# Designing a minibinder against a DUF4410 protein

The target is a bacterial DUF4410 domain-containing protein. Its binding site is built mostly from loops, with contributions from helix and strand residues.

Target sequence: MLLAGAAGGIRWTPPKSWKAQPERPMRAATYTVPAAPGDAEPGECAVFYFGPGQGGGVDENIRRWIGQFSAVDGKPATRAASVRGMKVTHIDVSGSYAGMGGPMAPARTPKPGYRLLGAIIEGPEGAVFFKLTGPAKTVAAARAEFEAMIESAAKG

Starting binder, a helical miniprotein of 82 residues: MSLAERIKKKILKVSKELNKYVKAEKYDKEEAKKKLEEAKKKAEEWEKELKESGEPVDVLDDLDILLFYLKQLIKELEEKLQ

The predicted pose of the binder on its target:
């Protein structure tokens, strides 16, 4: 696997169609996700790892991600899963997405029709956070690839 | 080293220090209180510095995650010391 990602004592295989962005000091990885037909912009999958015991609790981060939407369509969905003995928590949220830069950034017009698919893998060296965001059709088109990437996670 | 990288390292260092007190069964309460107040002051200073910095929005979003974690530790330690 020439392009496997790694952080927090785990490795994963990103989808071939996703383009890795240059390294960023705050992120273990960032991928550009191809726009689905009809969408004006691509999606983004950001991977965060902050060190052992860092980054906050699973529930707190799920609440933070939901809070990045100024309006939520329907109810956010969470589910528990396991990958090779590692606990995984998934989140699925759709709505008007406003979460760029947090309280430190200028106010932004929320983007309607956005979806966030998140996964938090509790690995041997702490949690690794996977956050896929983008226009709803784009995220829907990428969902199987995102889930396959999460299922590819292995210790080492 | 960039401003963002320096602040990132400082946030993580303070977070690691507070986490030790949050998890400890036995600890010096007066030292913990001192570290807690220093952390609260630093978090406010870093947030203000970043607001005024002109850093790109995606950099600020990444640092917001770290500040969120630090503020969670501050709250937990405040509750423990009451």
């Amino acid at each position: 696997m020439l392009l496997a990602g790694a952080a927090g004592g785990i490795r994963w295989t990103p989808p071939k169609s996703w383009k890795a962005q240059p390294e960023r000091p705050m992120r273990a990885a960032t991928y550009t996700v191809p726009a689905a037909p009809g969408d004006a912009e691509p999606g983004e999958c950001a991977v965060f790892y902050f060190g052992p015991g860092q980054g906050g609790g699973v529930d707190e981060n799920i609440r933070r991600w939901i809070g990045q939407f100024s309006a939520v369509d329907g109810k956010p969905a969470t589910r528990a899963a396991s990958v090779r003995g590692m606990k995984v928590t998934h989140i699925d949220v759709s709505g008007s997405y406003a979460g760029m830069g947090g309280p430190m950034a200028p106010a932004r017009t929320p983007k309607p029709g956005y979806r966030l698919l998140g996964a938090i893998i509790e690995g041997p060296e702490g949690a690794v956070f996977f956050k896929l965001t983008g226009p709803a059709k784009t995220v829907a088109a990428a969902r199987a690839e995102f889930e396959a990437m999460i299922e590819s996670a292995a210790k080492g | 080293m960039s401003l963002a990288e320096r602040i990132k390292k400082k946030i993580l260092k303070v977070s690691k220090e507070l986490n030790k007190y949050v998890k400890a069964e036995k600890y010096d309460k007066e030292e913990a209180k001192k570290k807690l107040e220093e952390a609260k002051k630093k978090a406010e200073e870093w947030e203000k510095e970043l607001k005024e910095s002109g850093e790109p929005v995606d950099v600020l979003d990444d640092l917001d995650i770290l500040l969120f974690y630090l503020k969670q530790l501050i709250k937990e330690l405040e509750e423990k010391l009451q």

The binder's third helix makes most of the starting contacts. Its first helix lies against the target loop carrying P25 and M26, and its second meets target M104. All structures and binding outcomes here are computed predictions, not laboratory measurements. Each mutant is made from, and compared with, the best design so far.

## 1. F68G

For F68G, the model expects binding to fall. F68, on the binder's third helix, rests against target E60 and R64. Glycine removes the ring and tends to destabilize helices. Either effect could matter, but the mutant has no reliable pose to inspect. F68 stays.

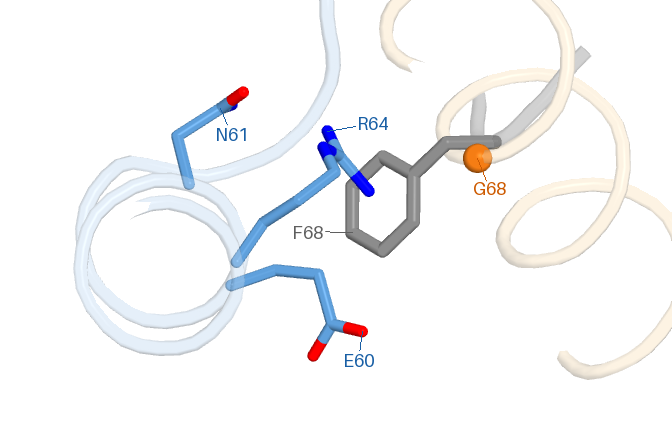
F68G beside target E60, N61 and R64, with the old side chain gray, the new one orange and target residues blue. Each close-up shows one of several predicted models, with close polar atoms joined by dashes; some don't hold up in repeat predictions, and the text doesn't count them.

## 2. L50F

L50F probably makes little difference to predicted binding. Leucine and phenylalanine at this second-helix position both touch target M104, so the larger hydrophobic group appears to do the same job. The starting design is retained.

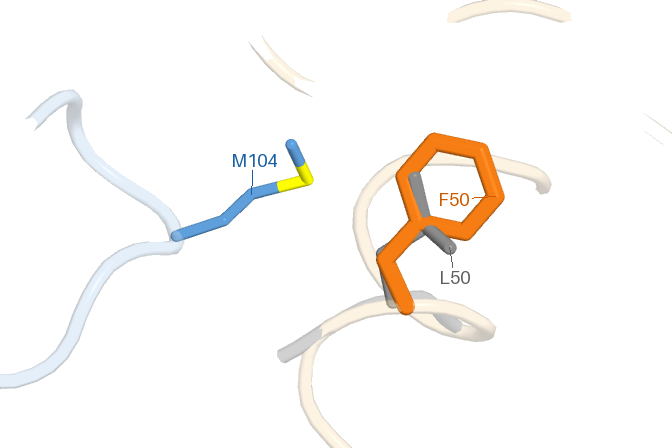
L50F beside target M104.

## 3. L63F

One would expect the L63F mutant to bind more tightly than the starting design. This third-helix position contacts target M26 before and after, and an aromatic face may fit the polarizable methionine side chain better. Elsewhere, binder Y69 gains a hydrogen bond to target Q54. L63F is carried forward.

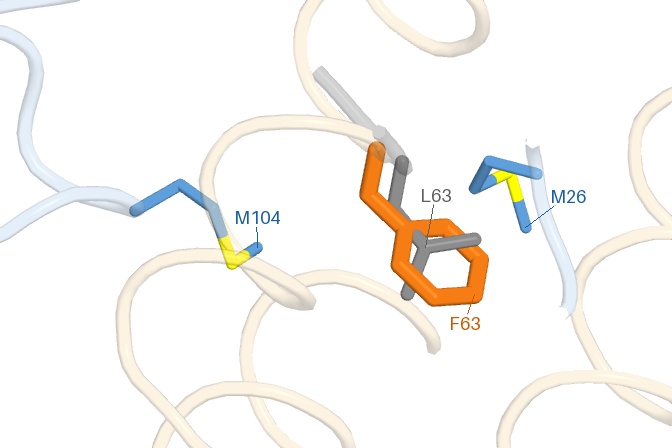
L63F with target M26 and M104.

## 4. D58W

The predicted binding outcome for D58W is a loss. D58, on the binder's third helix, forms a salt bridge with target R24, which a bulky, neutral tryptophan cannot reproduce. That is a plausible cause, although the mutant cannot be placed on the target with confidence. D58 stays.

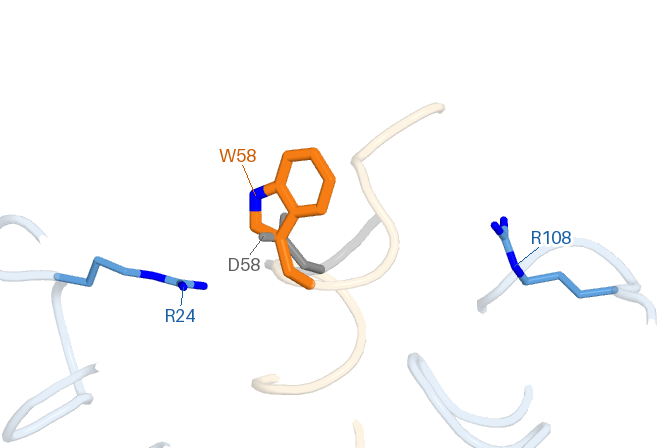
D58W with target R24 and R108.

## 5. I65W

The computed binding outlook for I65W is strongly positive. Isoleucine at this third-helix position touches target F50 and R64. Tryptophan keeps those partners, reaches F48, F129 and the target's own W65, and hydrogen-bonds to target N61. The indole appears to fill an aromatic pocket that isoleucine only partly occupies, while offering a ring NH to a polar neighbor. I65W is kept.

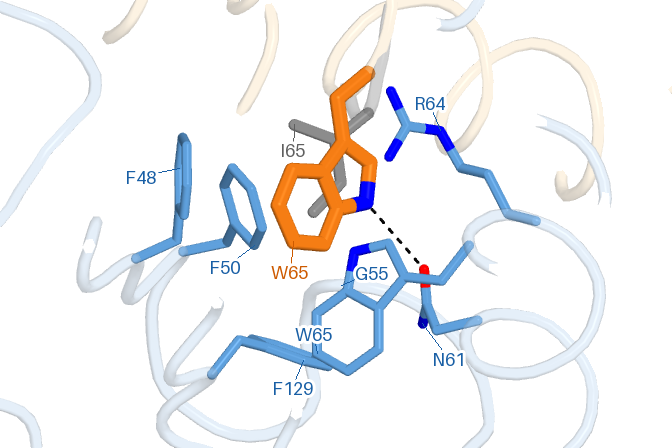
I65W among target F48, F50, N61, R64, W65 and F129.

## 6. W65Q

Modelling W65Q in the binder suggests much poorer binding. Glutamine preserves the hydrogen bond to target N61 and the contacts with F50 and R64, but loses target F48, W65 and F129. This implies that tryptophan's advantage lies mainly in aromatic packing, for which the hydrogen bond is no substitute. Tryptophan stays.

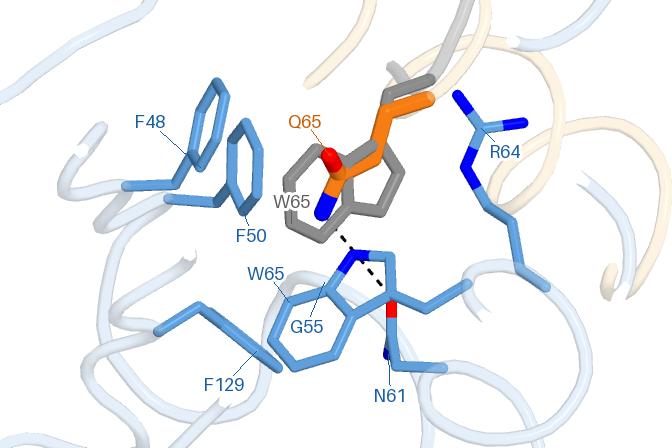
W65Q among target F48, F50, N61, R64, W65 and F129.

## 7. N19R and V57E

For N19R with V57E, the model expects binding to rise. On the binder's first helix, R19 keeps asparagine's hydrogen bond to the backbone of target G53 and adds packing there. On the third, a valine that only grazes target A105 and R108 becomes a glutamate that forms a salt bridge with R108. Either mutation could be responsible, and both are carried forward.

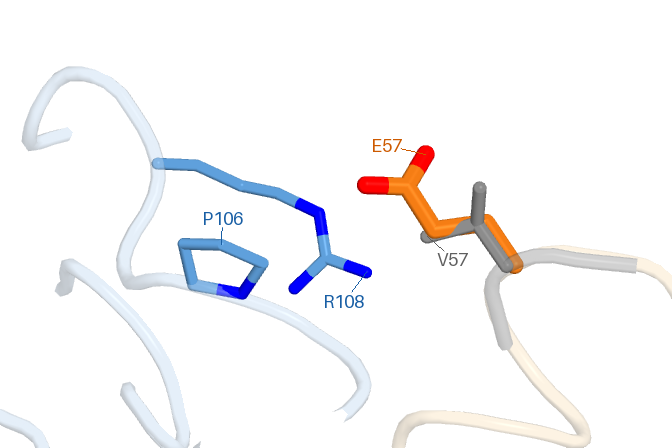
V57E with target P106 and R108.

## 8. D58Y and D62A

Together, D58Y and D62A probably impair binding, according to the prediction. These third-helix aspartates pair with target R24 and R27, respectively. Tyrosine lies against target R24, P25 and R27, while alanine retains only target M26. Neutral packing seems a poor exchange for salt bridges to this positively charged loop, though the mutations' effects cannot be separated. Neither is kept.

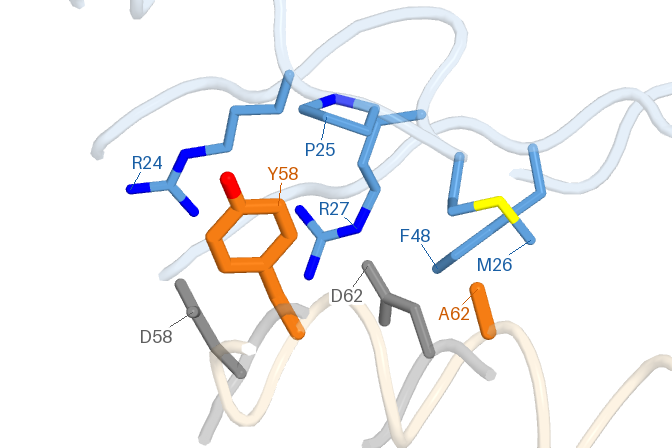
D58Y and D62A with target R24, P25, M26, R27 and F48.

## 9. F63V

One would expect the F63V mutant to bind more weakly than the best design so far. Valine still touches target M26, but it is smaller and less suited to a helix. Since phenylalanine also outperforms leucine here, the position seems to favor a broad aromatic surface. F63 stays.

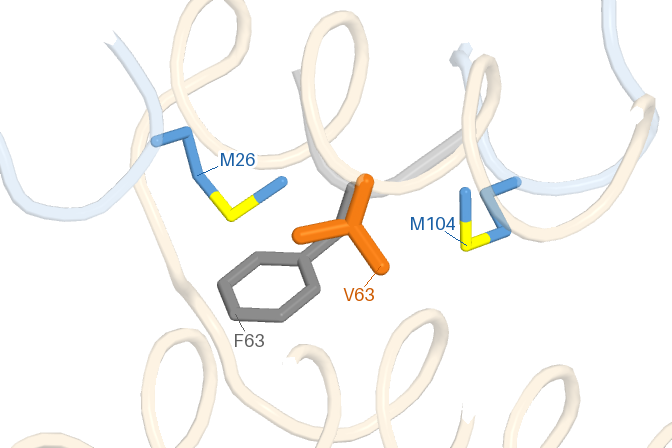
F63V with target M26 and M104.

## 10. S15R

The predicted binding outcome for S15R is a large loss. Serine on the first helix scarcely reaches target Q54, whereas arginine hydrogen-bonds to its backbone and side chain. However, binder W65 and Y69 lose their hydrogen bonds to the target backbone at G55 and G53, respectively. The long side chain may gain its contacts by disturbing the fit of this glycine-rich loop. S15 stays.

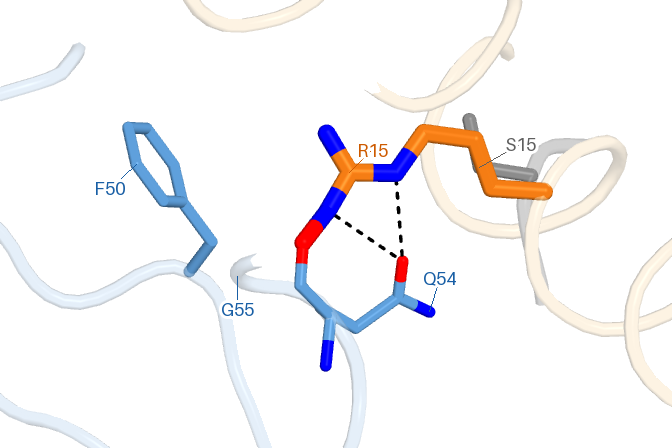
S15R with target F50, Q54 and G55.

## 11. L66I, F68Y and Q72T

For L66I, F68Y and Q72T together, the computed binding outlook is likely positive. All lie on the binder's third helix. I66 keeps leucine's contacts with target M26 and F50. Y68 preserves a ring against target E60 and R64 and also reaches M100. T72 hydrogen-bonds to target E60, which glutamine only brushed. The new contacts may explain the gain, but no single mutation can be credited. All three are kept.

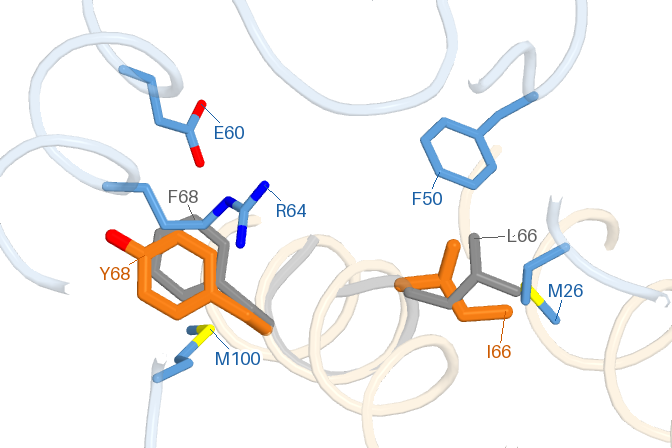
L66I and F68Y with target M26, F50, E60, R64 and M100.

## 12. D64Y

Modelling D64Y suggests poorer binding. From the binder's third helix, D64 nestles against target G102 and M104 and hydrogen-bonds to the backbone of M104 and A105. Tyrosine trades all this for contact with target M100. A compact carboxylate is a good acceptor for backbone NH groups, which likely explains its advantage beside this loop. D64 stays.

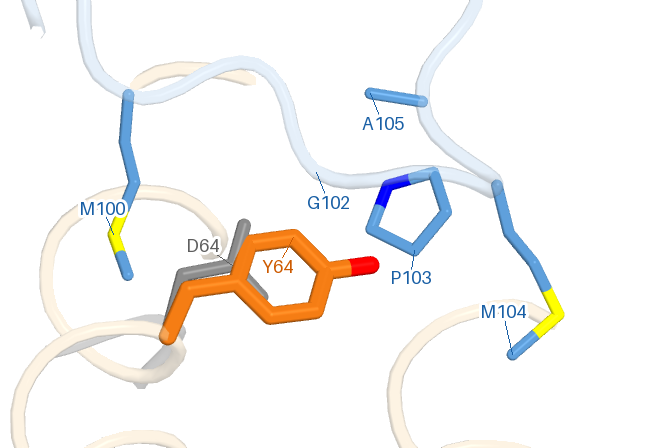
D64Y with target M100, G102, P103, M104 and A105.

## 13. L60N

For L60N, the model expects binding to fall sharply. Both side chains reach target M104 from the third helix, but asparagine puts a polar amide against the hydrophobic methionine. Binder E47 also loses contact with target P103 and M104, and binder D64 loses its hydrogen bond to the M104 backbone. Leucine may therefore help seat the whole loop, and it is retained.

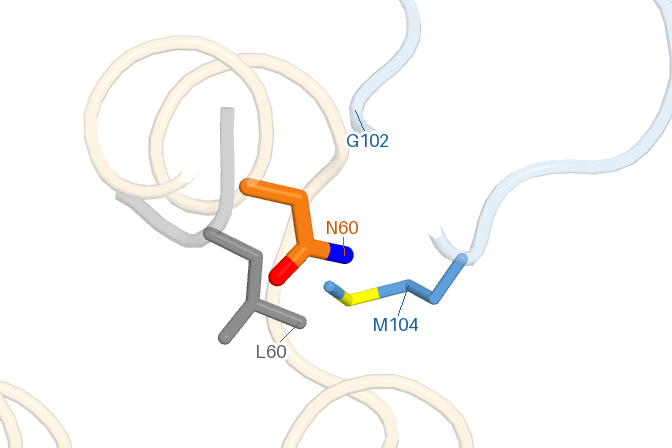
L60N with target G102 and M104.

## 14. L12A, D58M and K71E

Combining L12A, D58M and K71E probably impairs binding severely, by the model's prediction. Beforehand, L12 on the binder's first helix rests on target F50, D58 pairs with target R24, and K71 on the third helix has only glancing contact with target P103. The mutant yields no dependable pose. Lost hydrophobic packing and a lost salt bridge are both reasonable suspects, but their shares are unknown. None of these mutations is kept.

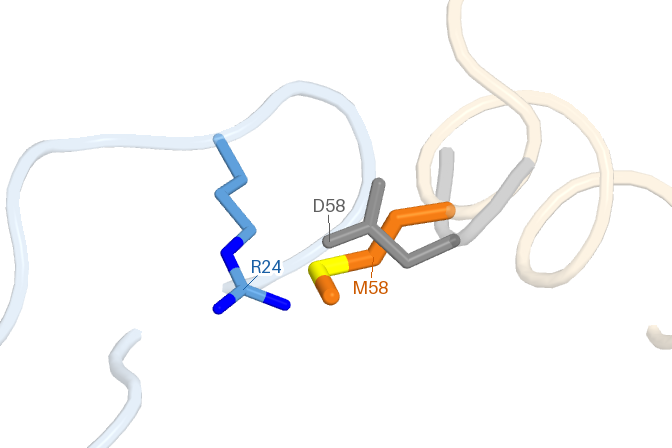
D58M beside target R24.

## 15. E47D

One would expect the E47D mutant to bind more weakly. Glutamate on the second helix lies against target P103 and M104, while aspartate, one methylene shorter, reaches only M104. As the charge is unchanged, the loss points to reach or nonpolar surface as the useful property. E47D is discarded.

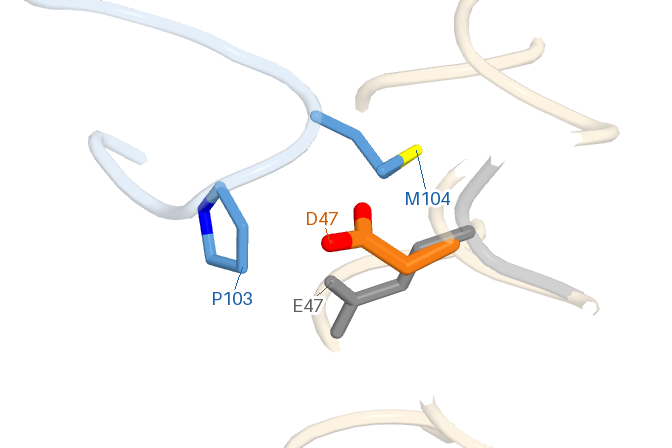
E47D with target P103 and M104.

## 16. E47I and D61E

The predicted binding outcome for E47I with D61E is a gain. Isoleucine keeps the contacts with target P103 and M104, now matching their nonpolar character. On the third helix, the longer E61 preserves the salt bridge to target R108, adds packing against M100 and A105, and hydrogen-bonds to the M100 backbone. Either could contribute, and both mutations are carried forward.

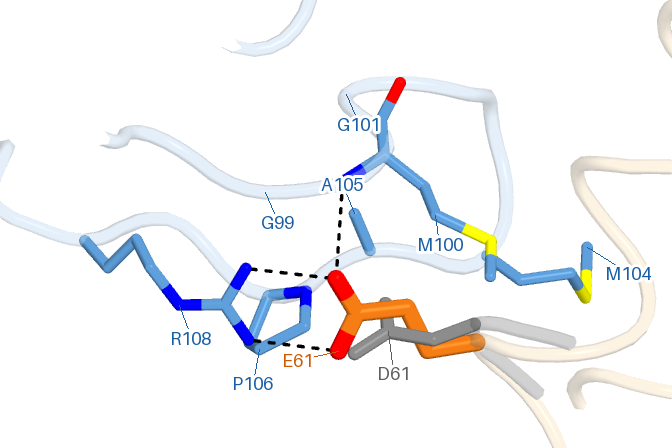
D61E with the target loop residues around M100, A105 and R108.

## 17. D62Y

The computed binding outlook for D62Y is likely negative. Binder D62 forms salt bridges with target R24 and R27, whereas tyrosine simply lies against target M26 and F50. Binder A4, E5 and K8 also lose contacts with target P25. As with the earlier mutant containing D62A, removing the negative charge seems to loosen the hold on this loop. D62 stays.

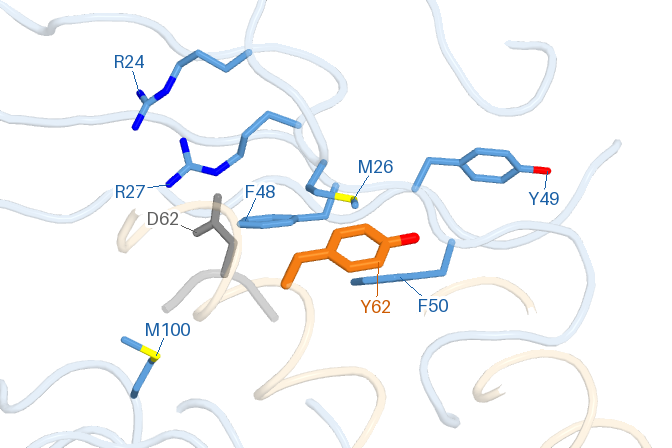
D62Y with target R24, M26, R27, F48 and F50.

## The final design

The best design overall is mutant 16, which is predicted to bind far better than the start and has a confidently modelled interface. It carries N19R, E47I, V57E, D61E, L63F, I65W, L66I, F68Y and Q72T.

Final sequence: MSLAERIKKKILKVSKELRKYVKAEKYDKEEAKKKLEEAKKKAEEWIKELKESGEPEDVLEDFDWILYYLKTLIKELEEKLQ

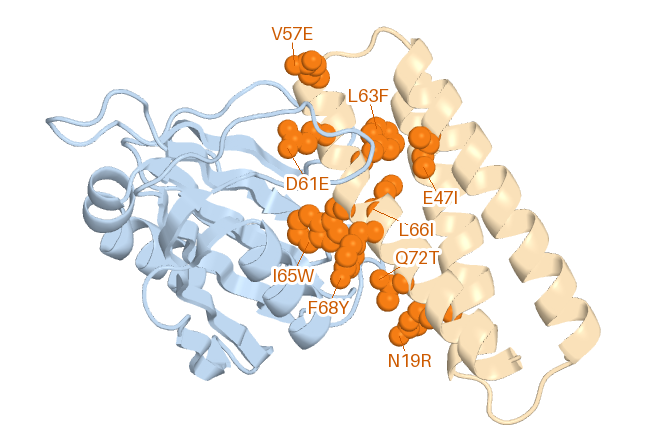
The final complex, with the target pale blue, the binder pale orange and side chains that differ from the start as orange spheres.

## What this target wants from a binder

The predictions favor an interface centered on aromatic residues of the binder's third helix. Tryptophan at 65 gives the clearest gain, reaching into the target's aromatic pocket. Phenylalanine at 63 suits target M26, and a ring at 68 covers target E60 and R64.

Around this center, the predictions favor acidic side chains: binder D58 and D62 for target R24 and R27, and binder D64 for the backbone of target M104 and A105. The M104 side chain prefers nonpolar company, especially leucine at binder position 60, while position 50 accepts leucine or phenylalanine. Binder R19, I47, E57, E61, I66, Y68 and T72 are supported only as parts of combinations, and in the final model it is E61, rather than E57, that pairs with target R108.

The changes to avoid, on these predictions, are shrinking the aromatic anchors, replacing the interface aspartates with neutral or bulky groups, making position 60 polar, shortening position 47 to aspartate, and putting arginine at position 15 beside the target's glycine-rich loop.